The target, an ASCH domain-containing protein (possibly a single domain of it): MKALSMKQPWGYLVQTGLKTIETRKWKTNYRGDILFVASKKIDTNFFDVVLTDQLINTHIDLDKLKNPKLGVALCIAELYDIKPMTVEHEASAFCETYPGAYSWFLRNIREVKPFPVTGKLSLFDVEVPL

The starting design, a 63-residue minibinder: MDVDKYISKLPKDVQRRVEKGGESAKKYLERIVEKALRRGITDPKDLVKLLYLVVYFVYPPNQ

In silico complex, binder last:
Amino acid sequence: MKALSMKQPWGYLVQTGLKTIETRKWKTNYRGDILFVASKKIDTNFFDVVLTDQLINTHIDLDKLKNPKLGVALCIAELYDIKPMTVEHEASAFCETYPGAYSWFLRNIREVKPFPVTGKLSLFDVEVPL
Amino acid sequence: MDVDKYISKLPKDVQRRVEKGGESAKKYLERIVEKALRRGITDPKDLVKLLYLVVYFVYPPNQ
Repeated sequence: MKALSMKQPWGYLVQTGLKTIETRKWKTNYRGDILFVASKKIDTNFFDVVLTDQLINTHIDLDKLKNPKLGVALCIAELYDIKPMTVEHEASAFCETYPGAYSWFLRNIREVKPFPVTGKLSLFDVEVPL
Repeated sequence: MDVDKYISKLPKDVQRRVEKGGESAKKYLERIVEKALRRGITDPKDLVKLLYLVVYFVYPPNQ
């Protein structure tokens, strides 16, 4: 299965199903399921980047953000489209547009039993345990 | 900006984490509060909750 690595707590936002758009400065022709993997790193710039109003107004359990899972698979979501990011995408991405951004459209978010995965750059292949 | 009025409402151990980060930590928290205010978050309880989360992630406990 194709996998994509994310710094926490961005991976948690995808896992909840509230962040349905991931953003990257690159695109792919791949469409289908992606295993989202939490890297071992916290994004120390998360609160500079995140839409704080979106974070508060969606009533996310802020206490669950305090101890995010790291270095493990979180969930599977279907990548069904990629488009240049626009302001209309910001709420679903939990961030403002930035130069060169592409919006990766996700649906059908499903949790997985966490298992260790070492993150790699870009899309990478992972064998998902049964 | 009076970020200290929100910091003073945090648990004491969390306040000590901010103090360990010095002036750069206070300036960072001030910037986060200013951003939240610009985005329409005005309830002091929400601002304190936000700062608690920021300190927890960015200034973790050191023993």

The site on the target combines a hydrophobic patch, including Phe47, Leu62 and Leu65, with the acidic residues Asp48, Asp53 and Glu96. The binder's third helix runs along the stretch from Asp48 to Asp53, while its fourth covers the patch and reaches Lys66. All structures and effects described here come from computed assessments of the interface, not from experiment. Each mutant is compared with the reference, the best design up to that point, which is initially the starting design.

The swap Val54→Arg makes predicted binding much weaker. Val54, in the binder's fourth helix, rests against the target's Phe47, and with arginine there the model finds no reliable placement for the binder. A long, charged side chain is probably hard to accommodate beside this aromatic ring.

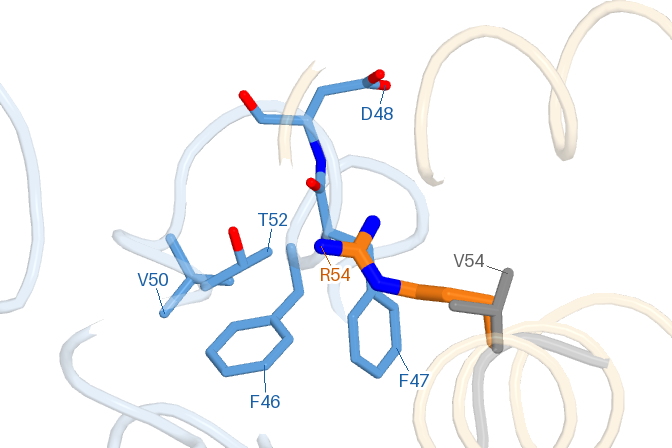
Val54→Arg overlaid on the reference pose near the target's Phe47 and Asp48, with the old side chain gray, the new one orange and target residues blue. Here and below, any dashes link polar atoms that lie close in one sampled model; the text follows the consensus of the predictions, so the two can differ.

Tyr56→Phe, in the same helix, leaves predicted binding essentially unchanged. Removing the hydroxyl removes a hydrogen bond to the target's Asn67, but the ring still lies against Lys66. The bond seems to be worth little, and the reference keeps its tyrosine.

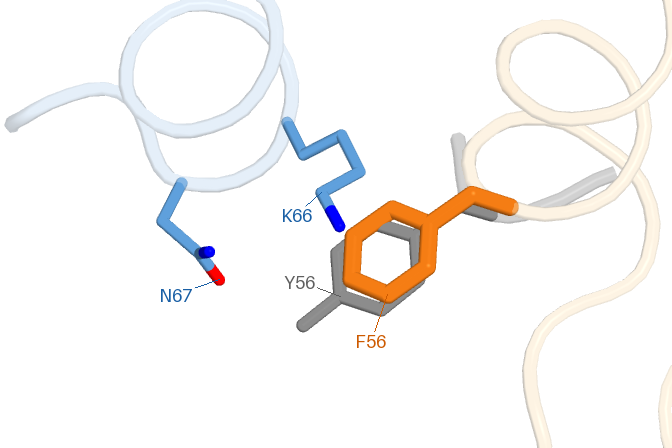
Tyr56→Phe beside the target's Lys66 and Asn67.

Lys35→Leu is predicted to impair binding. From the third helix, the lysine donates hydrogen bonds to the target backbone at Asp48 and Val50. A leucine side chain has no donor to offer, which may explain why this mutant cannot be positioned with confidence.

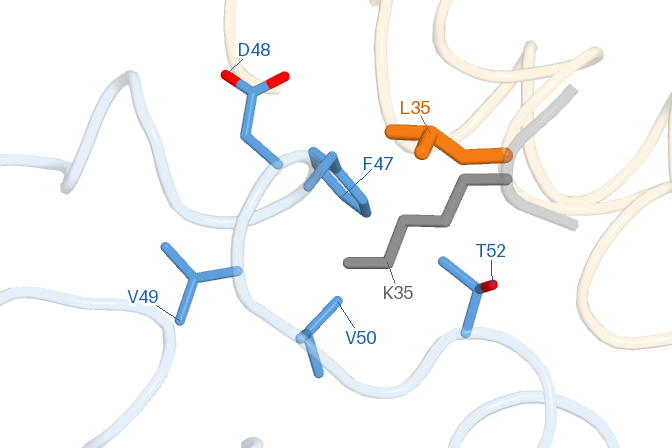
Lys35→Leu near the target's Asp48, Val49 and Val50.

With Lys35→Arg, predicted binding is stronger. Arginine keeps both backbone hydrogen bonds, adds one to the target's Val49, and lies against Asp48 and Val49. Its broad guanidinium group can serve several carbonyls at once, apparently outweighing the loss of two contacts elsewhere: binder Ile41 with target Ile56, and the hydrogen bond from binder Tyr52 to target Lys66. This mutant becomes the reference.

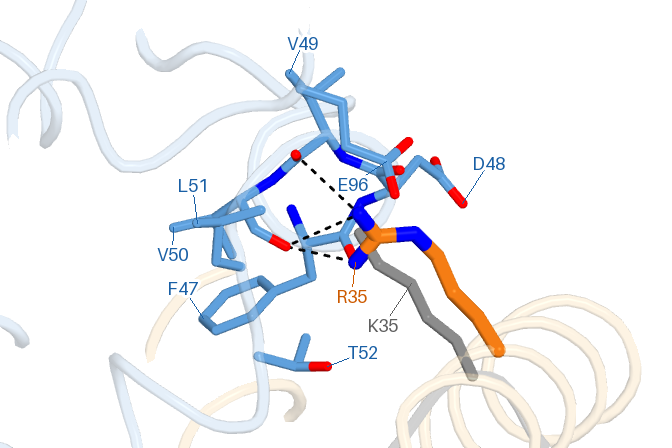
Lys35→Arg along the target segment from Phe47 to Thr52.

Arg35→Thr weakens predicted binding. The three backbone hydrogen bonds disappear, and threonine makes no consistent contact with the target. Taken with the leucine result, this suggests that polarity alone is insufficient and that the position needs a donor on a long side chain.

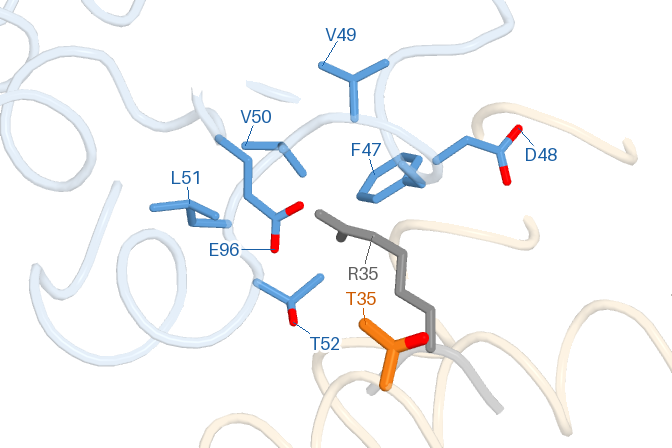
Arg35→Thr with the target's Asp48, Val49 and Val50.

Predicted binding is weaker for Ile41→Gly, in the loop between the binder's third and fourth helices. Isoleucine touches the target's Thr52 and Asp53, whereas glycine has no side chain to do so. The binder's nearby Arg39 also stops packing against Leu51 and Asp53, so the isoleucine may help hold this end of the interface in shape.

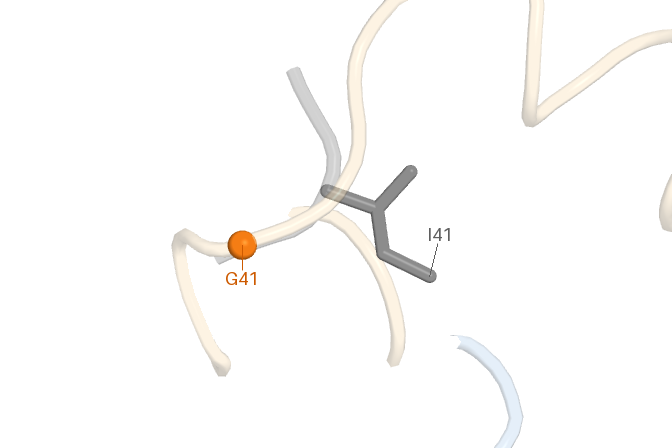
Ile41→Gly, with the reference overlaid on the mutant's pose and no target residue near enough to draw.

Phe57→Tyr makes no appreciable difference to predicted binding. In the fourth helix, the phenylalanine sits among the target's Pro9, Ile42, Phe47, Leu65 and Pro68. Tyrosine retains all but Pro68 and forms no hydrogen bond, so its hydroxyl appears tolerated without being useful. The swap is not kept.

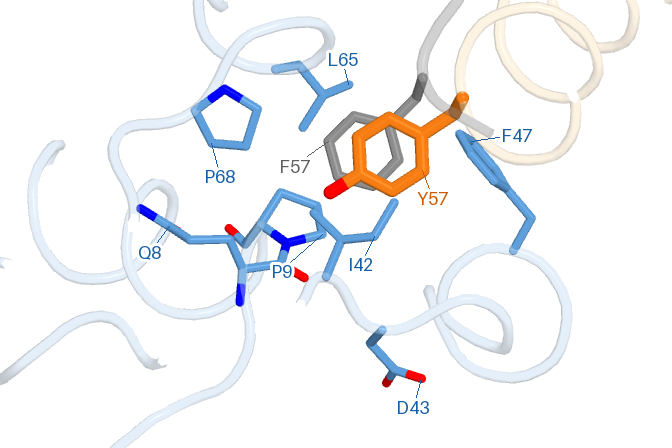
Phe57→Tyr among the target's Pro9, Ile42, Phe47, Leu65 and Pro68.

Ala36→Ser, in the third helix, is likewise neutral for predicted binding and is set aside. Alanine only grazes the target's Thr52, while serine forms a hydrogen bond with it. However, the binder's Arg35 loses its packing on Asp48 and Val49, and its Leu50 parts from Phe47, so gains and losses may cancel.

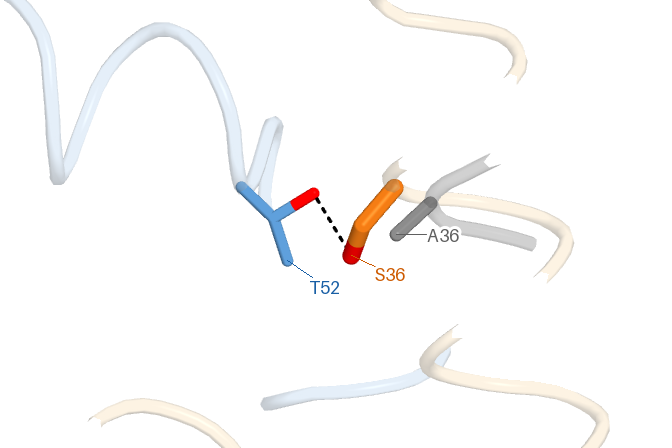
Ala36→Ser next to the target's Thr52.

Leu53→Gln is predicted to impair binding severely. This fourth-helix leucine lies against the target's Phe47 and Leu62, and glutamine keeps only Leu62. The likely cost is twofold: packing on the aromatic ring is lost, and a polar amide is placed on a hydrophobic surface without a partner.

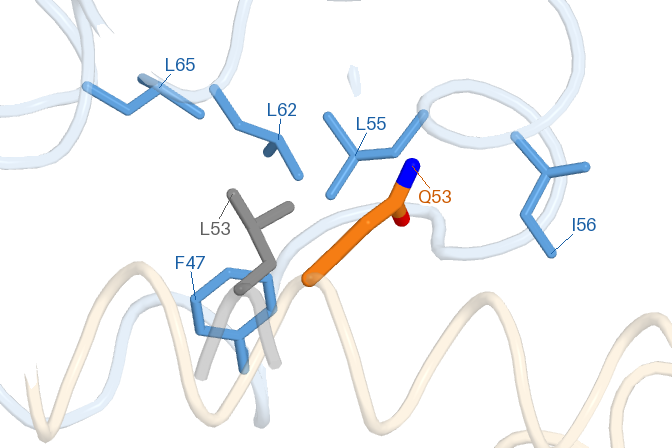
Leu53→Gln facing the target's Phe47, Leu62 and Leu65.

For Val55→Ile, predicted binding stays about the same. Although the position lies in the fourth helix, neither side chain makes lasting contact with the target, so the extra carbon has little to act on. Valine remains.

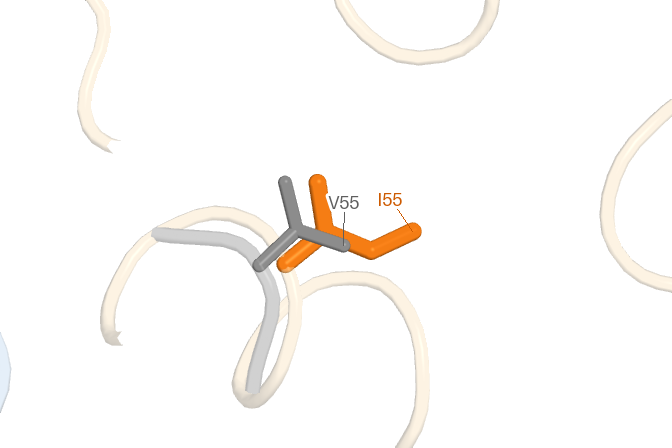
Val55→Ile, with no target residue close enough to show.

Predicted binding is far weaker with Arg39→Val. This third-helix arginine forms salt bridges with the target's Asp53 and Glu96 and packs against Leu51 and Asp53. Valine has neither the charge nor the reach, and the mutant yields no trustworthy model of the complex. The paired salt bridges probably act as an anchor.

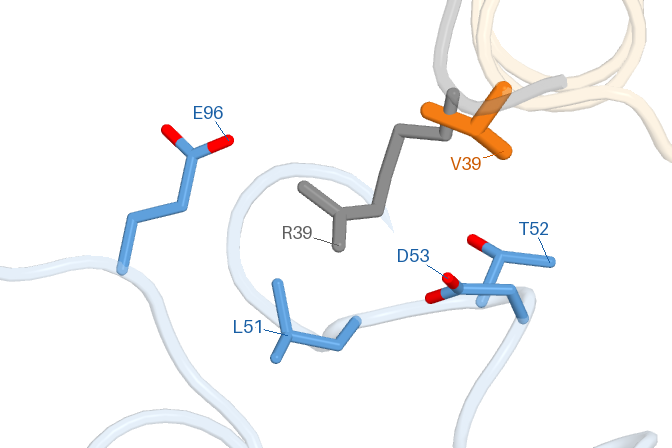
Arg39→Val near the target's Leu51, Asp53 and Glu96.

Tyr56→Phe, now made in the reference that carries Arg35, again has no clear effect on predicted binding. Here the tyrosine already lacks its hydrogen bond to the target's Asn67, and either ring simply rests on Lys66. Tyrosine is retained, though its hydroxyl looks dispensable.

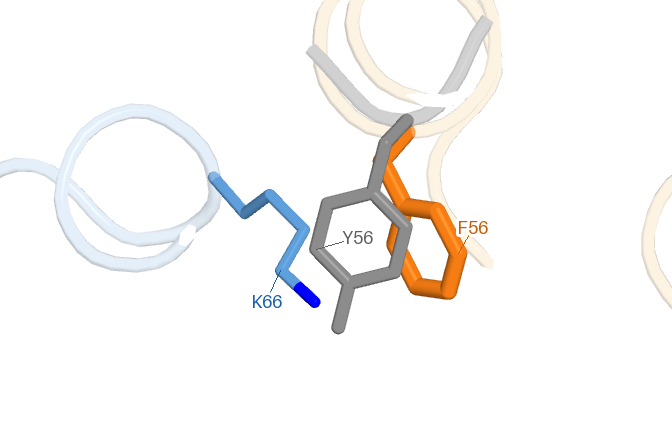
Tyr56→Phe against the target's Lys66.

Val54→Phe gives weaker predicted binding. Both side chains touch the target's Phe47, so the larger one gains no new partner. Elsewhere, binder Ile32 loses contact with target Asp48, while binder Tyr28 and Tyr52 each gain an interaction. These shifts do not clearly explain the result, but the arginine and phenylalanine mutants together suggest limited room at position 54.

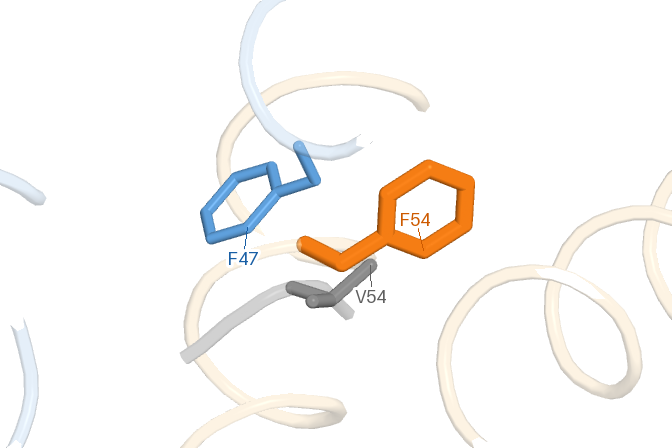
Val54→Phe beside the target's Phe47.

Phe57→Leu is predicted to improve binding. Leucine keeps the contacts with the target's Pro9, Ile42, Phe47 and Pro68 and exchanges Leu65 for Lys66, while the binder's Arg35 gains a hydrogen bond to Thr52. The pocket accepts either aromatic ring tried, but a smaller aliphatic side chain may let the binder settle more comfortably. The new reference carries Arg35 and Leu57.

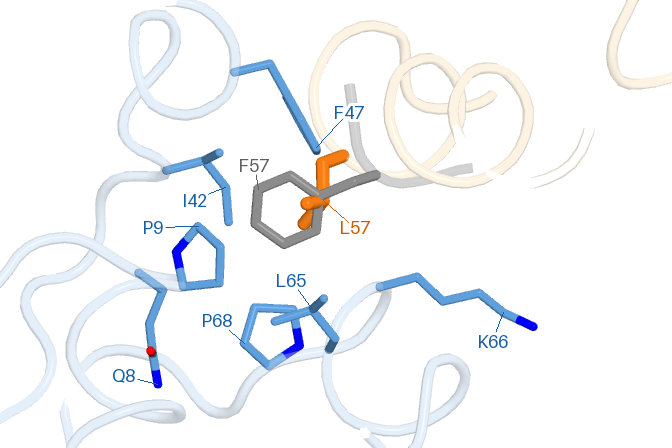
Phe57→Leu among the target's Pro9, Ile42, Phe47, Leu65, Lys66 and Pro68.

Leu50→Gln makes predicted binding much weaker. In the fourth helix, leucine spans the target's Phe47 and Thr52. Glutamine leaves Phe47, lies against Thr52, Asp53 and Ile56, and forms a hydrogen bond to the backbone of Asp53, while the binder's Arg35 loses its bond to Val49. As at position 53, the amide seems a poor substitute for hydrophobic packing on Phe47, even when it finds a partner.

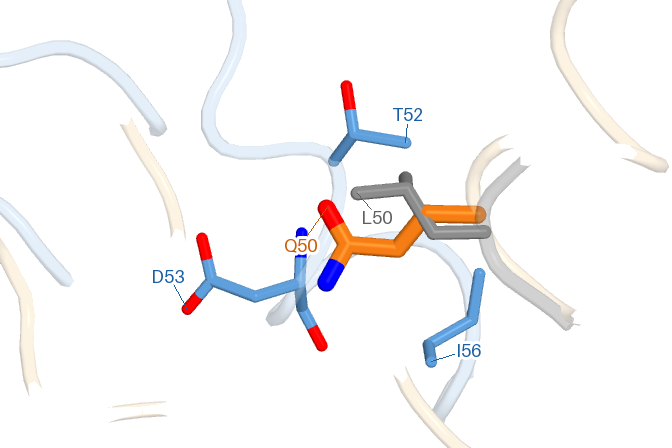
Leu50→Gln near the target's Thr52, Asp53 and Ile56, with the reference overlaid on the mutant's pose.

Tyr28→Gln, in the third helix, yields stronger predicted binding. In the reference, the tyrosine forms a hydrogen bond to the backbone of the target's Thr44. Glutamine preserves it and adds another to Asp48, and the binder's Val58 comes into contact with Thr44, although Arg35 gives up bonds to Thr52 and the Phe47 backbone. A flexible amide plausibly suits this polar rim, where it can engage two partners. The swap joins the reference.

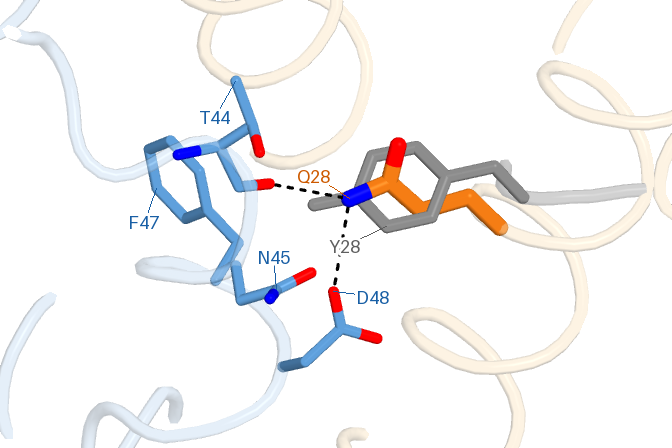
Tyr28→Gln near the target's Thr44, Asn45, Phe47 and Asp48.

Leu53→Ile is predicted to impair binding. In this reference the leucine contacts the target's Phe47, Leu62, Leu65 and Lys66, and isoleucine misses Leu65. The two are equally large and both hydrophobic, so shape is the probable cause: isoleucine branches nearer the backbone and may cover the patch less fully.

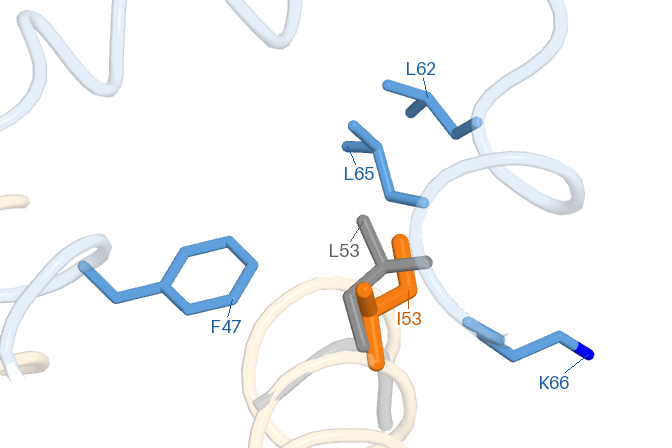
Leu53→Ile facing the target's Phe47, Leu62, Leu65 and Lys66.

The best design overall is Tyr28→Gln/Lys35→Arg/Phe57→Leu, with a confidently modelled interface and much stronger predicted binding than the starting design.

Its sequence is: MDVDKYISKLPKDVQRRVEKGGESAKKQLERIVERALRRGITDPKDLVKLLYLVVYLVYPPNQ

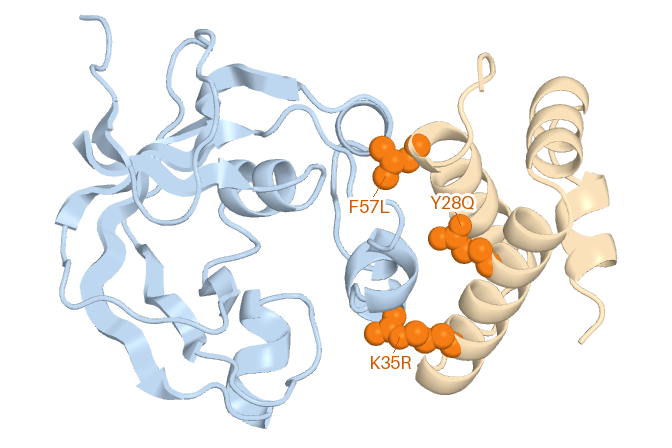
The final complex, with the target pale blue, the binder pale orange and the side chains that differ from the start as orange spheres.

For this target, the predictions favor a closely fitted hydrophobic face around Phe47. The binder supplies it with leucine at positions 50, 53 and 57 and a compact valine at 54, alongside Ile32. Along the target's acidic stretch they favor long, positively charged donors: Arg35 for the backbone from Asp48 to Val50, and Arg39 for Asp53 and Glu96. The binder's Gln28 links Thr44 and Asp48 at the rim, and Ile41 supports the other end. Binder Arg31 also forms a salt bridge with Asp48, though it is never varied.

The changes to avoid, according to the predictions, are glutamine at binder positions 50 or 53, isoleucine at 53, bulk or charge at 54, short or nonpolar side chains at 35 or 39, and glycine at 41. The conservative swaps at 36, 55 and 56 make little difference. An added hydrogen bond is no guarantee of stronger predicted binding, particularly when it comes at the expense of packing on the target's Phe47.